Designing an antibody against a bacterial DUF2249 protein

The target is a bacterial DUF2249 domain-containing protein, possibly a single domain of it: MNLLPQNAQEIEVVGATVPFYKYEENGVTFIQFDSSKAGHPEPMINAMSGLQTIQGDEKLIMLNSKPPMGLFPKIENEFDFEHEEIKPGLTRVVFSKKGQNTTDTNFNDTTCGGGSCSN

The starting antibody Fv, with heavy and light chains each numbered sequentially, is: VH: QVQLQESGPGLVKPSETLSLTCTVSGYSISNGYFWGWIRQPPGKGLEWIGSIYYEIYTSYNPSLKTRVTISVDTSKNQFSLKLSSVTAADTAVYYCARLSLFAKFGEPPSFDRFDIWGQGTMVTVSS VL: QSALTQPPSASGSPGQSVTISCTGTSSDVRDLRRRSWYQQHPGKAPKLMIYEVSKRPSGVPDRFSGSKSGNTASLTVSGLQAEDEADYYCSSGAPPYDLVFGGGTKLTVL

Folding the sequences together gives this model.
């Protein structure tokens, strides 16, 4: 399977050391980079640079040689992530922004606007 | 506009730890740049001390590496320098600055330029 | 000793061109391909004048130009003015993640 769609466009990402691409699939915007051939610390630098670029419900896709386990604790308060080894020596990581945290809600704010919420 | 401002004690006793903070305004320190410390002894040239990217990666001048720690406080949009076991040779103006990488497909990345500098702060090491 | 060598001084008269060199030493095996240049007036912070060998930041006059041949980079200041009197430093990244400055050149406008 192609790891990058034919219609993907190269974009500039501040701090990037590898090419980044943007594309849309099924109404979802993805930003994708491949650091699987890069050495430490480039995979984590590129992941952080990409995470600072995604907006709204855009998703960041990282292709890497292994899951970036050192990154996850540093970002888990702001981002959700999942990873899968898609073949030997190649891991796909998908990041998305979490919803807003309401644990510091002021007096007039109900938890998540009166619907069910989690912190 | 982006501004950098050094702060910390101007006088440090020999053998103690030099500690400086750089406050960044107008730009998030977690967004895409390295952040560096450079020093200049009176009447002498510039010397790169080290640079940091977020809480992820720090690179130090090999000549200072054993005595230097650079850290980030993202909640205050600040980064800091600690230089241990100082002597008179550590007397200098200390600058903080924003550092860009050069990256081109097919080439290893490298540091390129400091585009924004703080005003500098003089630190004297004296008894 | 720095891996980048600059002459300690340079001079020129108003209106002339002055070139300051920055040469990587043969003893440094790190790949010092690019140069940045900084201007520093007394008591002031350095200011970026040239990066990636020949690029000028916004606000730097086009009478400042950079070039490189082999391991020697050059900063040329044309139409020399009194305000150009300053110290000039070159720098290069030293892969993978190291950085070096040249020793600096004091430019005097006669």

All structures and outcomes here come from computed predictions rather than measurements.

The first design makes the edit heavy Phe102→Val, in CDR-H3. Against the starting antibody, it ties on predicted affinity. Neither side chain holds a steady contact with the target, which may be why size matters little here. Heavy Asn31 newly rests against target Gln52, to no evident benefit. The edit is not kept.

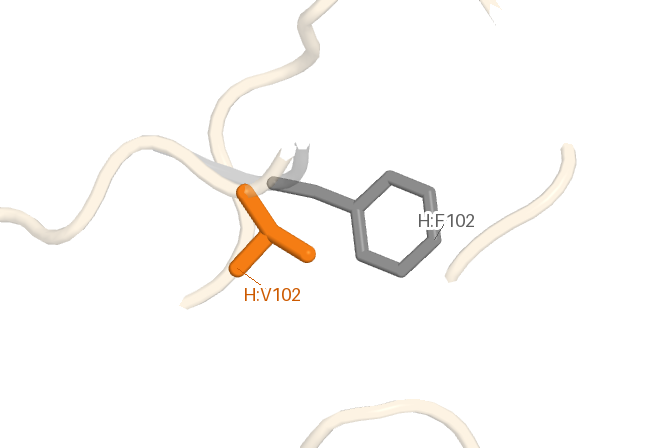
Heavy Phe102→Val, with the old side chain gray and the new one orange; target residues, blue in these close-ups, are too distant to appear. The close-ups each come from a single predicted structure, whose polar contacts are dashed; the text goes by what most predictions agree on, which may be fewer bonds.

Carrying heavy Gly32→Asp, in CDR-H1, the antibody is predicted to be a much weaker binder than the starting design. The glycine just grazes target Val14, Gly15 and Ser49, and with aspartate no reliable binding pose emerges. This close approach may leave little room for a side chain, particularly a charged one that must shed water. Gly32 stays.

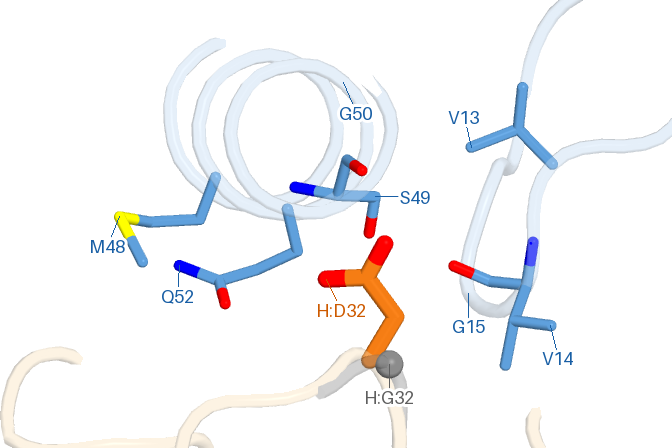
Heavy Gly32→Asp overlaid on the earlier pose, near target Val14, Gly15, Met48, Ser49 and Gln52.

With heavy Phe105→Thr in CDR-H3, predicted binding rises. The phenylalanine lies against target Pro19, whereas the smaller threonine has no lasting contact. Heavy Asn31 again meets target Gln52, but that also happened in the first design's tie, so the contacts leave the gain unexplained. This becomes the best design so far.

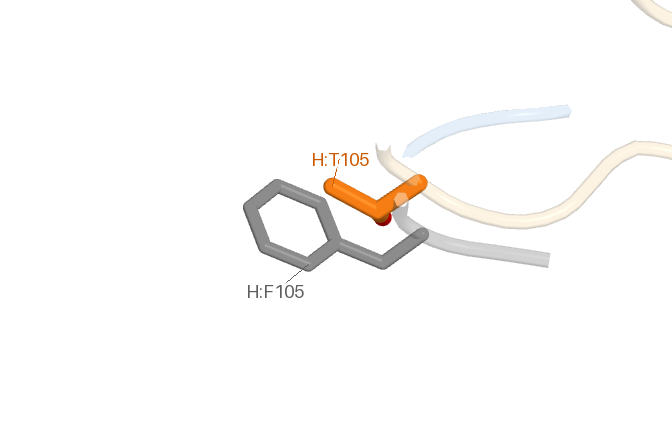
Heavy Phe105→Thr, with the old binder overlaid on the new pose and no target residue near enough to draw.

Next, heavy Tyr33→Glu in CDR-H1 is predicted to weaken binding sharply. The tyrosine packs against target Val14, while the glutamate version cannot be placed on the target with confidence. A charged carboxylate is probably a poor replacement for an aromatic ring beside a greasy valine, and the edit is dropped.

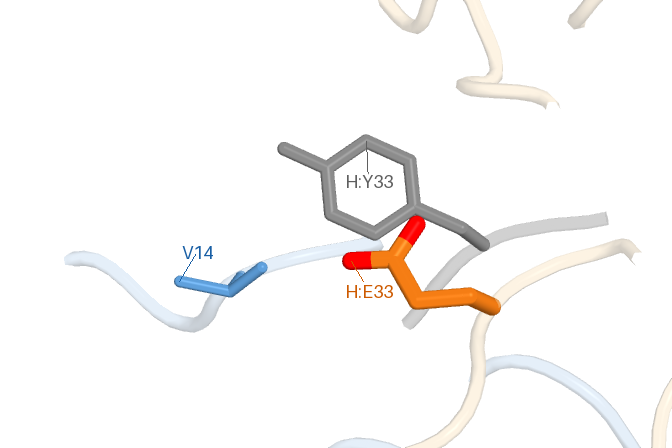
Heavy Tyr33→Glu beside target Val14.

Against the best design so far, light Pro96→Arg in CDR-L3 wins on predicted affinity. Neither residue touches the target consistently, so no direct contact accounts for this. Replacing a rigid proline might change how the loop presents its neighbor, light Tyr97, though that is conjecture. Arg96 is carried forward alongside heavy Thr105.

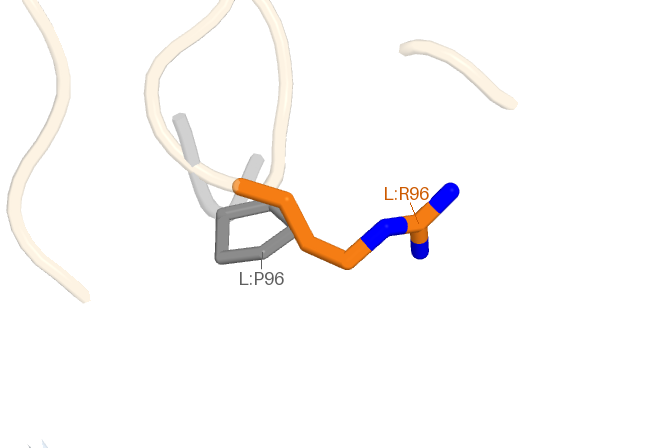
Light Pro96→Arg, with no target residue close enough to show.

Carrying both heavy Gly32→Pro and heavy Ala103→Tyr, the antibody is expected to bind far more weakly than the best design so far. Proline presses on target Val14, Ser49 and Gln52. In CDR-H3, alanine meets only target Thr17, while tyrosine spreads over Ala16, Thr17 and Val18. Meanwhile, heavy Tyr53 loses its hydrogen bond to target Ser49. The added bulk may crowd the interface, but this design cannot separate the two edits. Neither is kept.

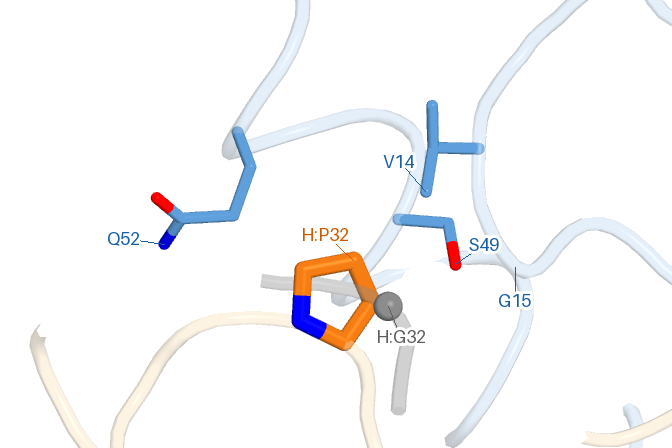
Heavy Gly32→Pro among target Val14, Gly15, Ser49 and Gln52.

With heavy Ala103→Tyr alone, predicted binding falls steeply. The tyrosine keeps alanine's contact with target Thr17 and adds Val18, yet touching more does not help. A small side chain seems to fit this target loop better. This edit is enough to cause a large loss, leaving the proline's share in the previous design unknown. Ala103 remains.

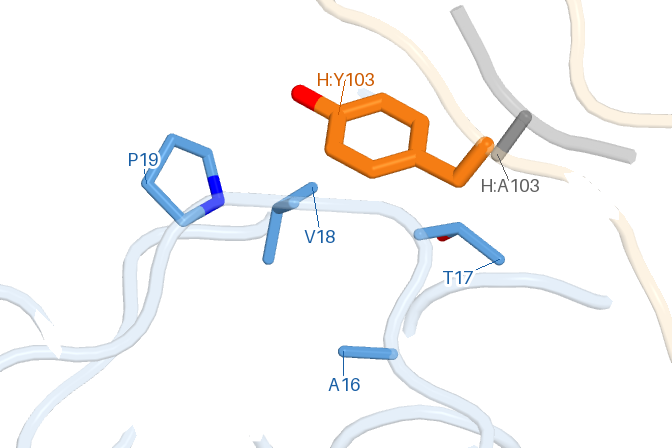
Heavy Ala103→Tyr beside target Ala16, Thr17, Val18 and Pro19.

The pair heavy Ser30→Lys and heavy Asn31→Gly, in CDR-H1, is predicted to strengthen binding. Serine only brushes target Met48 and Gln52, but the longer lysine lies along Gln52 and forms a salt bridge with target Glu78. Glycine gives up asparagine's contact with Gln52 and lightly touches target Val14. Heavy Tyr53 also gains a hydrogen bond to the backbone of target Ser49. Charge pairing is an appealing explanation, though neither edit is tested alone. Both join the best design so far.

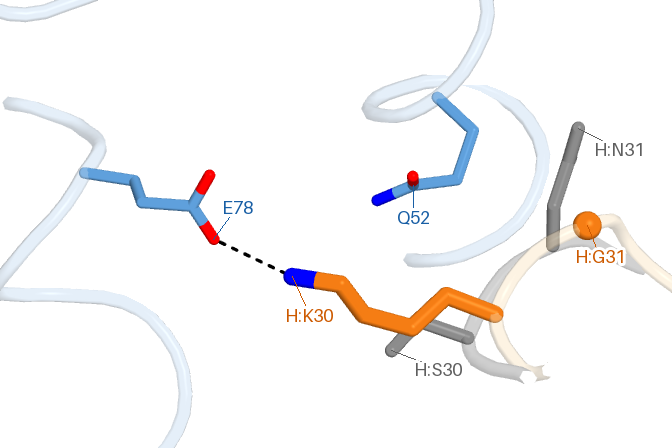
Heavy Ser30→Lys and Asn31→Gly with target Gln52 and Glu78.

Heavy Ala103→Tyr is then tried on this updated background, where it loses on predicted affinity. As before, the ring reaches target Val18 as well as Thr17. The penalty is smaller this time, but its recurrence supports the idea that this spot suits a compact residue. The alanine is retained.

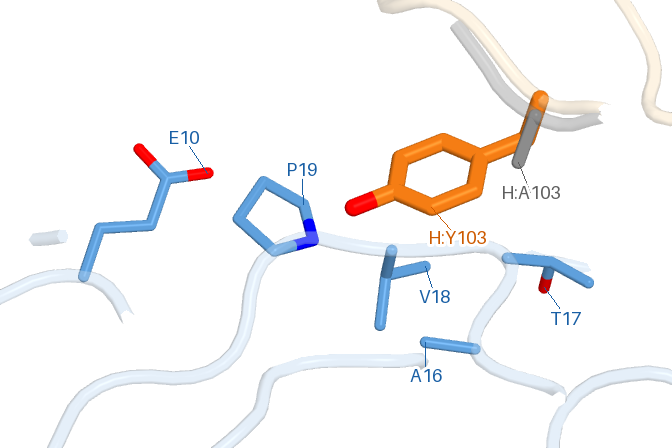
Heavy Ala103→Tyr, with the old binder overlaid on the new pose, near target Glu10, Ala16, Thr17, Val18 and Pro19.

Carrying heavy Ile56→Trp, in CDR-H2, the antibody is predicted to be a far weaker binder than the best design so far. Isoleucine nestles against target Met44 and Met48. Tryptophan keeps Met44 but trades Met48 for Lys74, and the antibody shifts on the target. Heavy Lys30 leaves target Gln52, and hydrogen bonds disappear between heavy Tyr53 and the target Ser49 backbone, and between the heavy Glu55 backbone and target Lys74. The broad ring probably cannot fit where isoleucine does, and it is discarded.

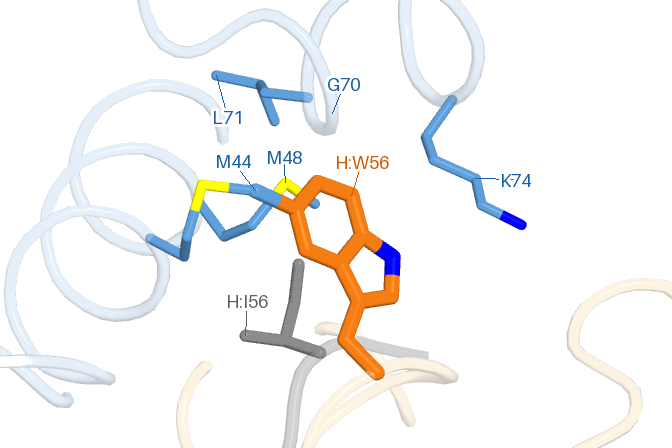
Heavy Ile56→Trp, with the old binder overlaid on the new pose, among target Met44, Met48, Leu71 and Lys74.

With light Tyr97→His in CDR-L3, predicted binding drops a long way. The tyrosine lies against target Pro41, and histidine yields no dependable pose. Aromatic faces pair well with proline rings, and the smaller, more polar histidine may do this job poorly. Tyr97 stays.

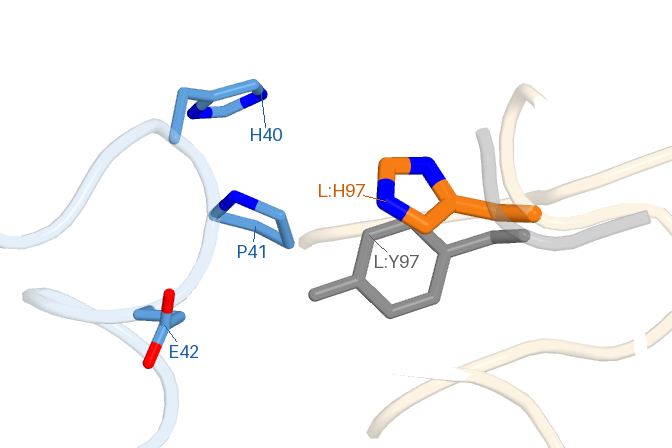
Light Tyr97→His overlaid on the earlier pose, beside target His40, Pro41 and Glu42.

Heavy Leu101→Ser, in CDR-H3, is predicted to weaken binding. The leucine only skims target Thr17, and serine makes no steady contact, yet the pose moves. New hydrogen bonds link heavy Thr105 to target Glu10 and light Tyr97 to target Glu42. However, heavy Lys30 loses target Gln52, and heavy Tyr53 loses its bond to the target Ser49 backbone. Leucine may matter mainly by supporting the loop's shape, and it is left in place.

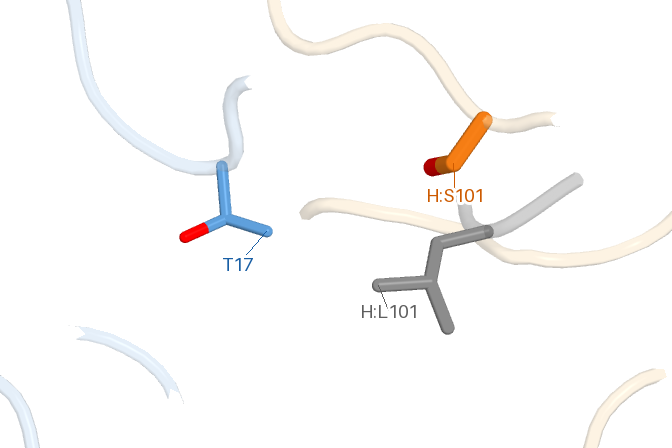
Heavy Leu101→Ser near target Thr17.

Against the best design so far, heavy Tyr53→Phe in CDR-H2 comes out ahead on predicted affinity. Tyrosine packs against target Ile45 and Met48 while hydrogen bonding to Ser49 and to the backbones of Ile45 and Ser49. Phenylalanine keeps the packing and gives up those bonds. Burying a hydroxyl means stripping away its water, and perhaps the bonds do not repay that cost on this greasy helix face. Phe53 is carried forward.

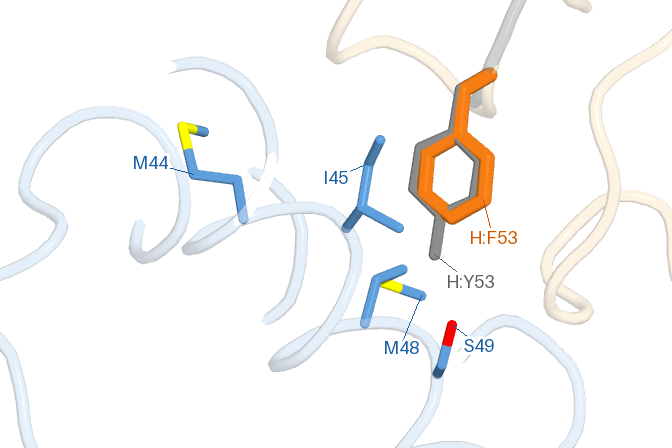
Heavy Tyr53→Phe, with the old binder overlaid on the new pose, against target Met44, Ile45, Met48 and Ser49.

Carrying heavy Tyr33→Trp, the antibody is expected to bind more weakly than the best design so far. Both rings rest on target Val14, so the contacts do not explain the loss. The setback is milder than with glutamate, suggesting that an aromatic ring helps but its shape also matters. The edit is not adopted.

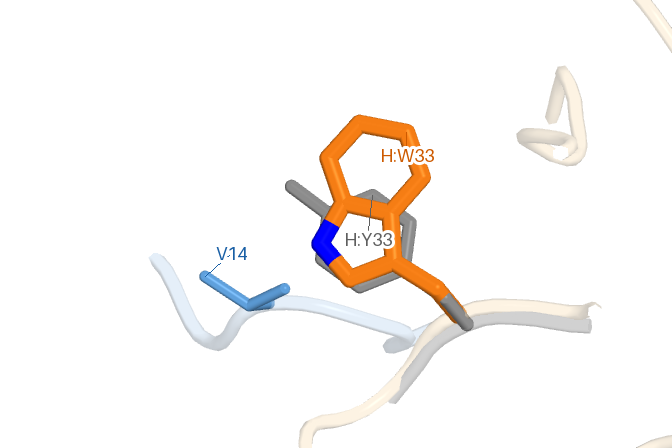
Heavy Tyr33→Trp against target Val14.

With heavy Tyr33→Met and heavy Ile56→Val together, predicted binding falls heavily. Methionine still meets target Val14, but valine loses target Met44 and Met48 and touches Lys74 instead. The pose shifts, bringing heavy Tyr27 onto target Val14 and Gln52, and heavy Phe53 onto Met44. Heavy Lys30 leaves target Met48 and Gln52, and heavy Tyr54 loses a hydrogen bond to the target Lys74 backbone. Valine may be too short to span the methionines, but either edit could be responsible. Both are dropped.

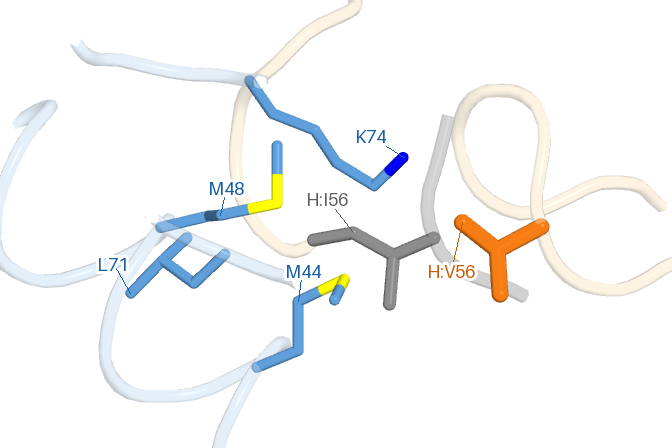
Heavy Ile56→Val near target Met44, Met48, Leu71 and Lys74.

The best design overall combines heavy Ser30→Lys, Asn31→Gly, Tyr53→Phe and Phe105→Thr with light Pro96→Arg. It has a confidently modelled interface and is predicted to bind far better than the start.

Its sequence is: VH: QVQLQESGPGLVKPSETLSLTCTVSGYSIKGGYFWGWIRQPPGKGLEWIGSIFYEIYTSYNPSLKTRVTISVDTSKNQFSLKLSSVTAADTAVYYCARLSLFAKTGEPPSFDRFDIWGQGTMVTVSS VL: QSALTQPPSASGSPGQSVTISCTGTSSDVRDLRRRSWYQQHPGKAPKLMIYEVSKRPSGVPDRFSGSKSGNTASLTVSGLQAEDEADYYCSSGAPRYDLVFGGGTKLTVL

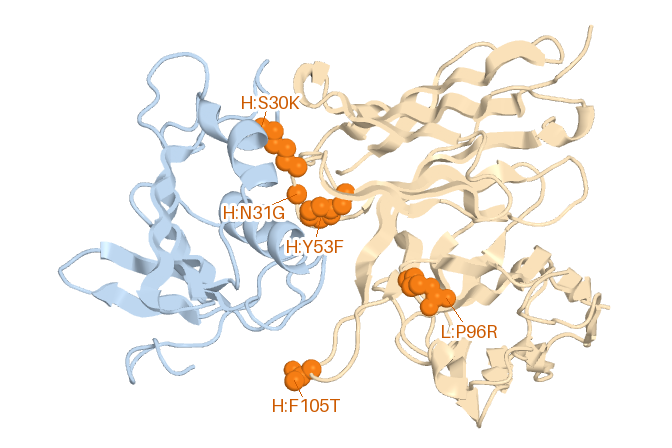
The final complex, with the target pale blue, the binder pale orange and side chains that differ from the start as orange spheres.

For this target, the predictions favor well-fitted nonpolar cover over the helix bearing Met44, Ile45 and Met48. Heavy Phe34, Phe53, Tyr54 and Ile56 supply it, with phenylalanine preferred to tyrosine at 53 and a medium, branched side chain suiting 56. Nearby, heavy Tyr54 and Glu55 hydrogen bond with target Lys74, and heavy Lys30, introduced with Gly31, offers a positive charge to target Glu78.

On the target's loops, the predictions favor tyrosine at heavy 33 against Val14 and at light 97 against Pro41, and a small residue at heavy 103 against Thr17. Heavy Tyr57 covers target His40 and Pro41, and heavy Pro109 meets Thr17 and Glu42, though neither is varied. Heavy Gly32, Leu101 and Thr105 and light Arg96 are also favored, despite little direct contact. The changes to avoid are acidic side chains at heavy 32 or 33, larger rings at heavy 33, 56 or 103, serine at heavy 101 and histidine at light 97. Extra contacts or hydrogen bonds alone are no assurance of stronger predicted binding.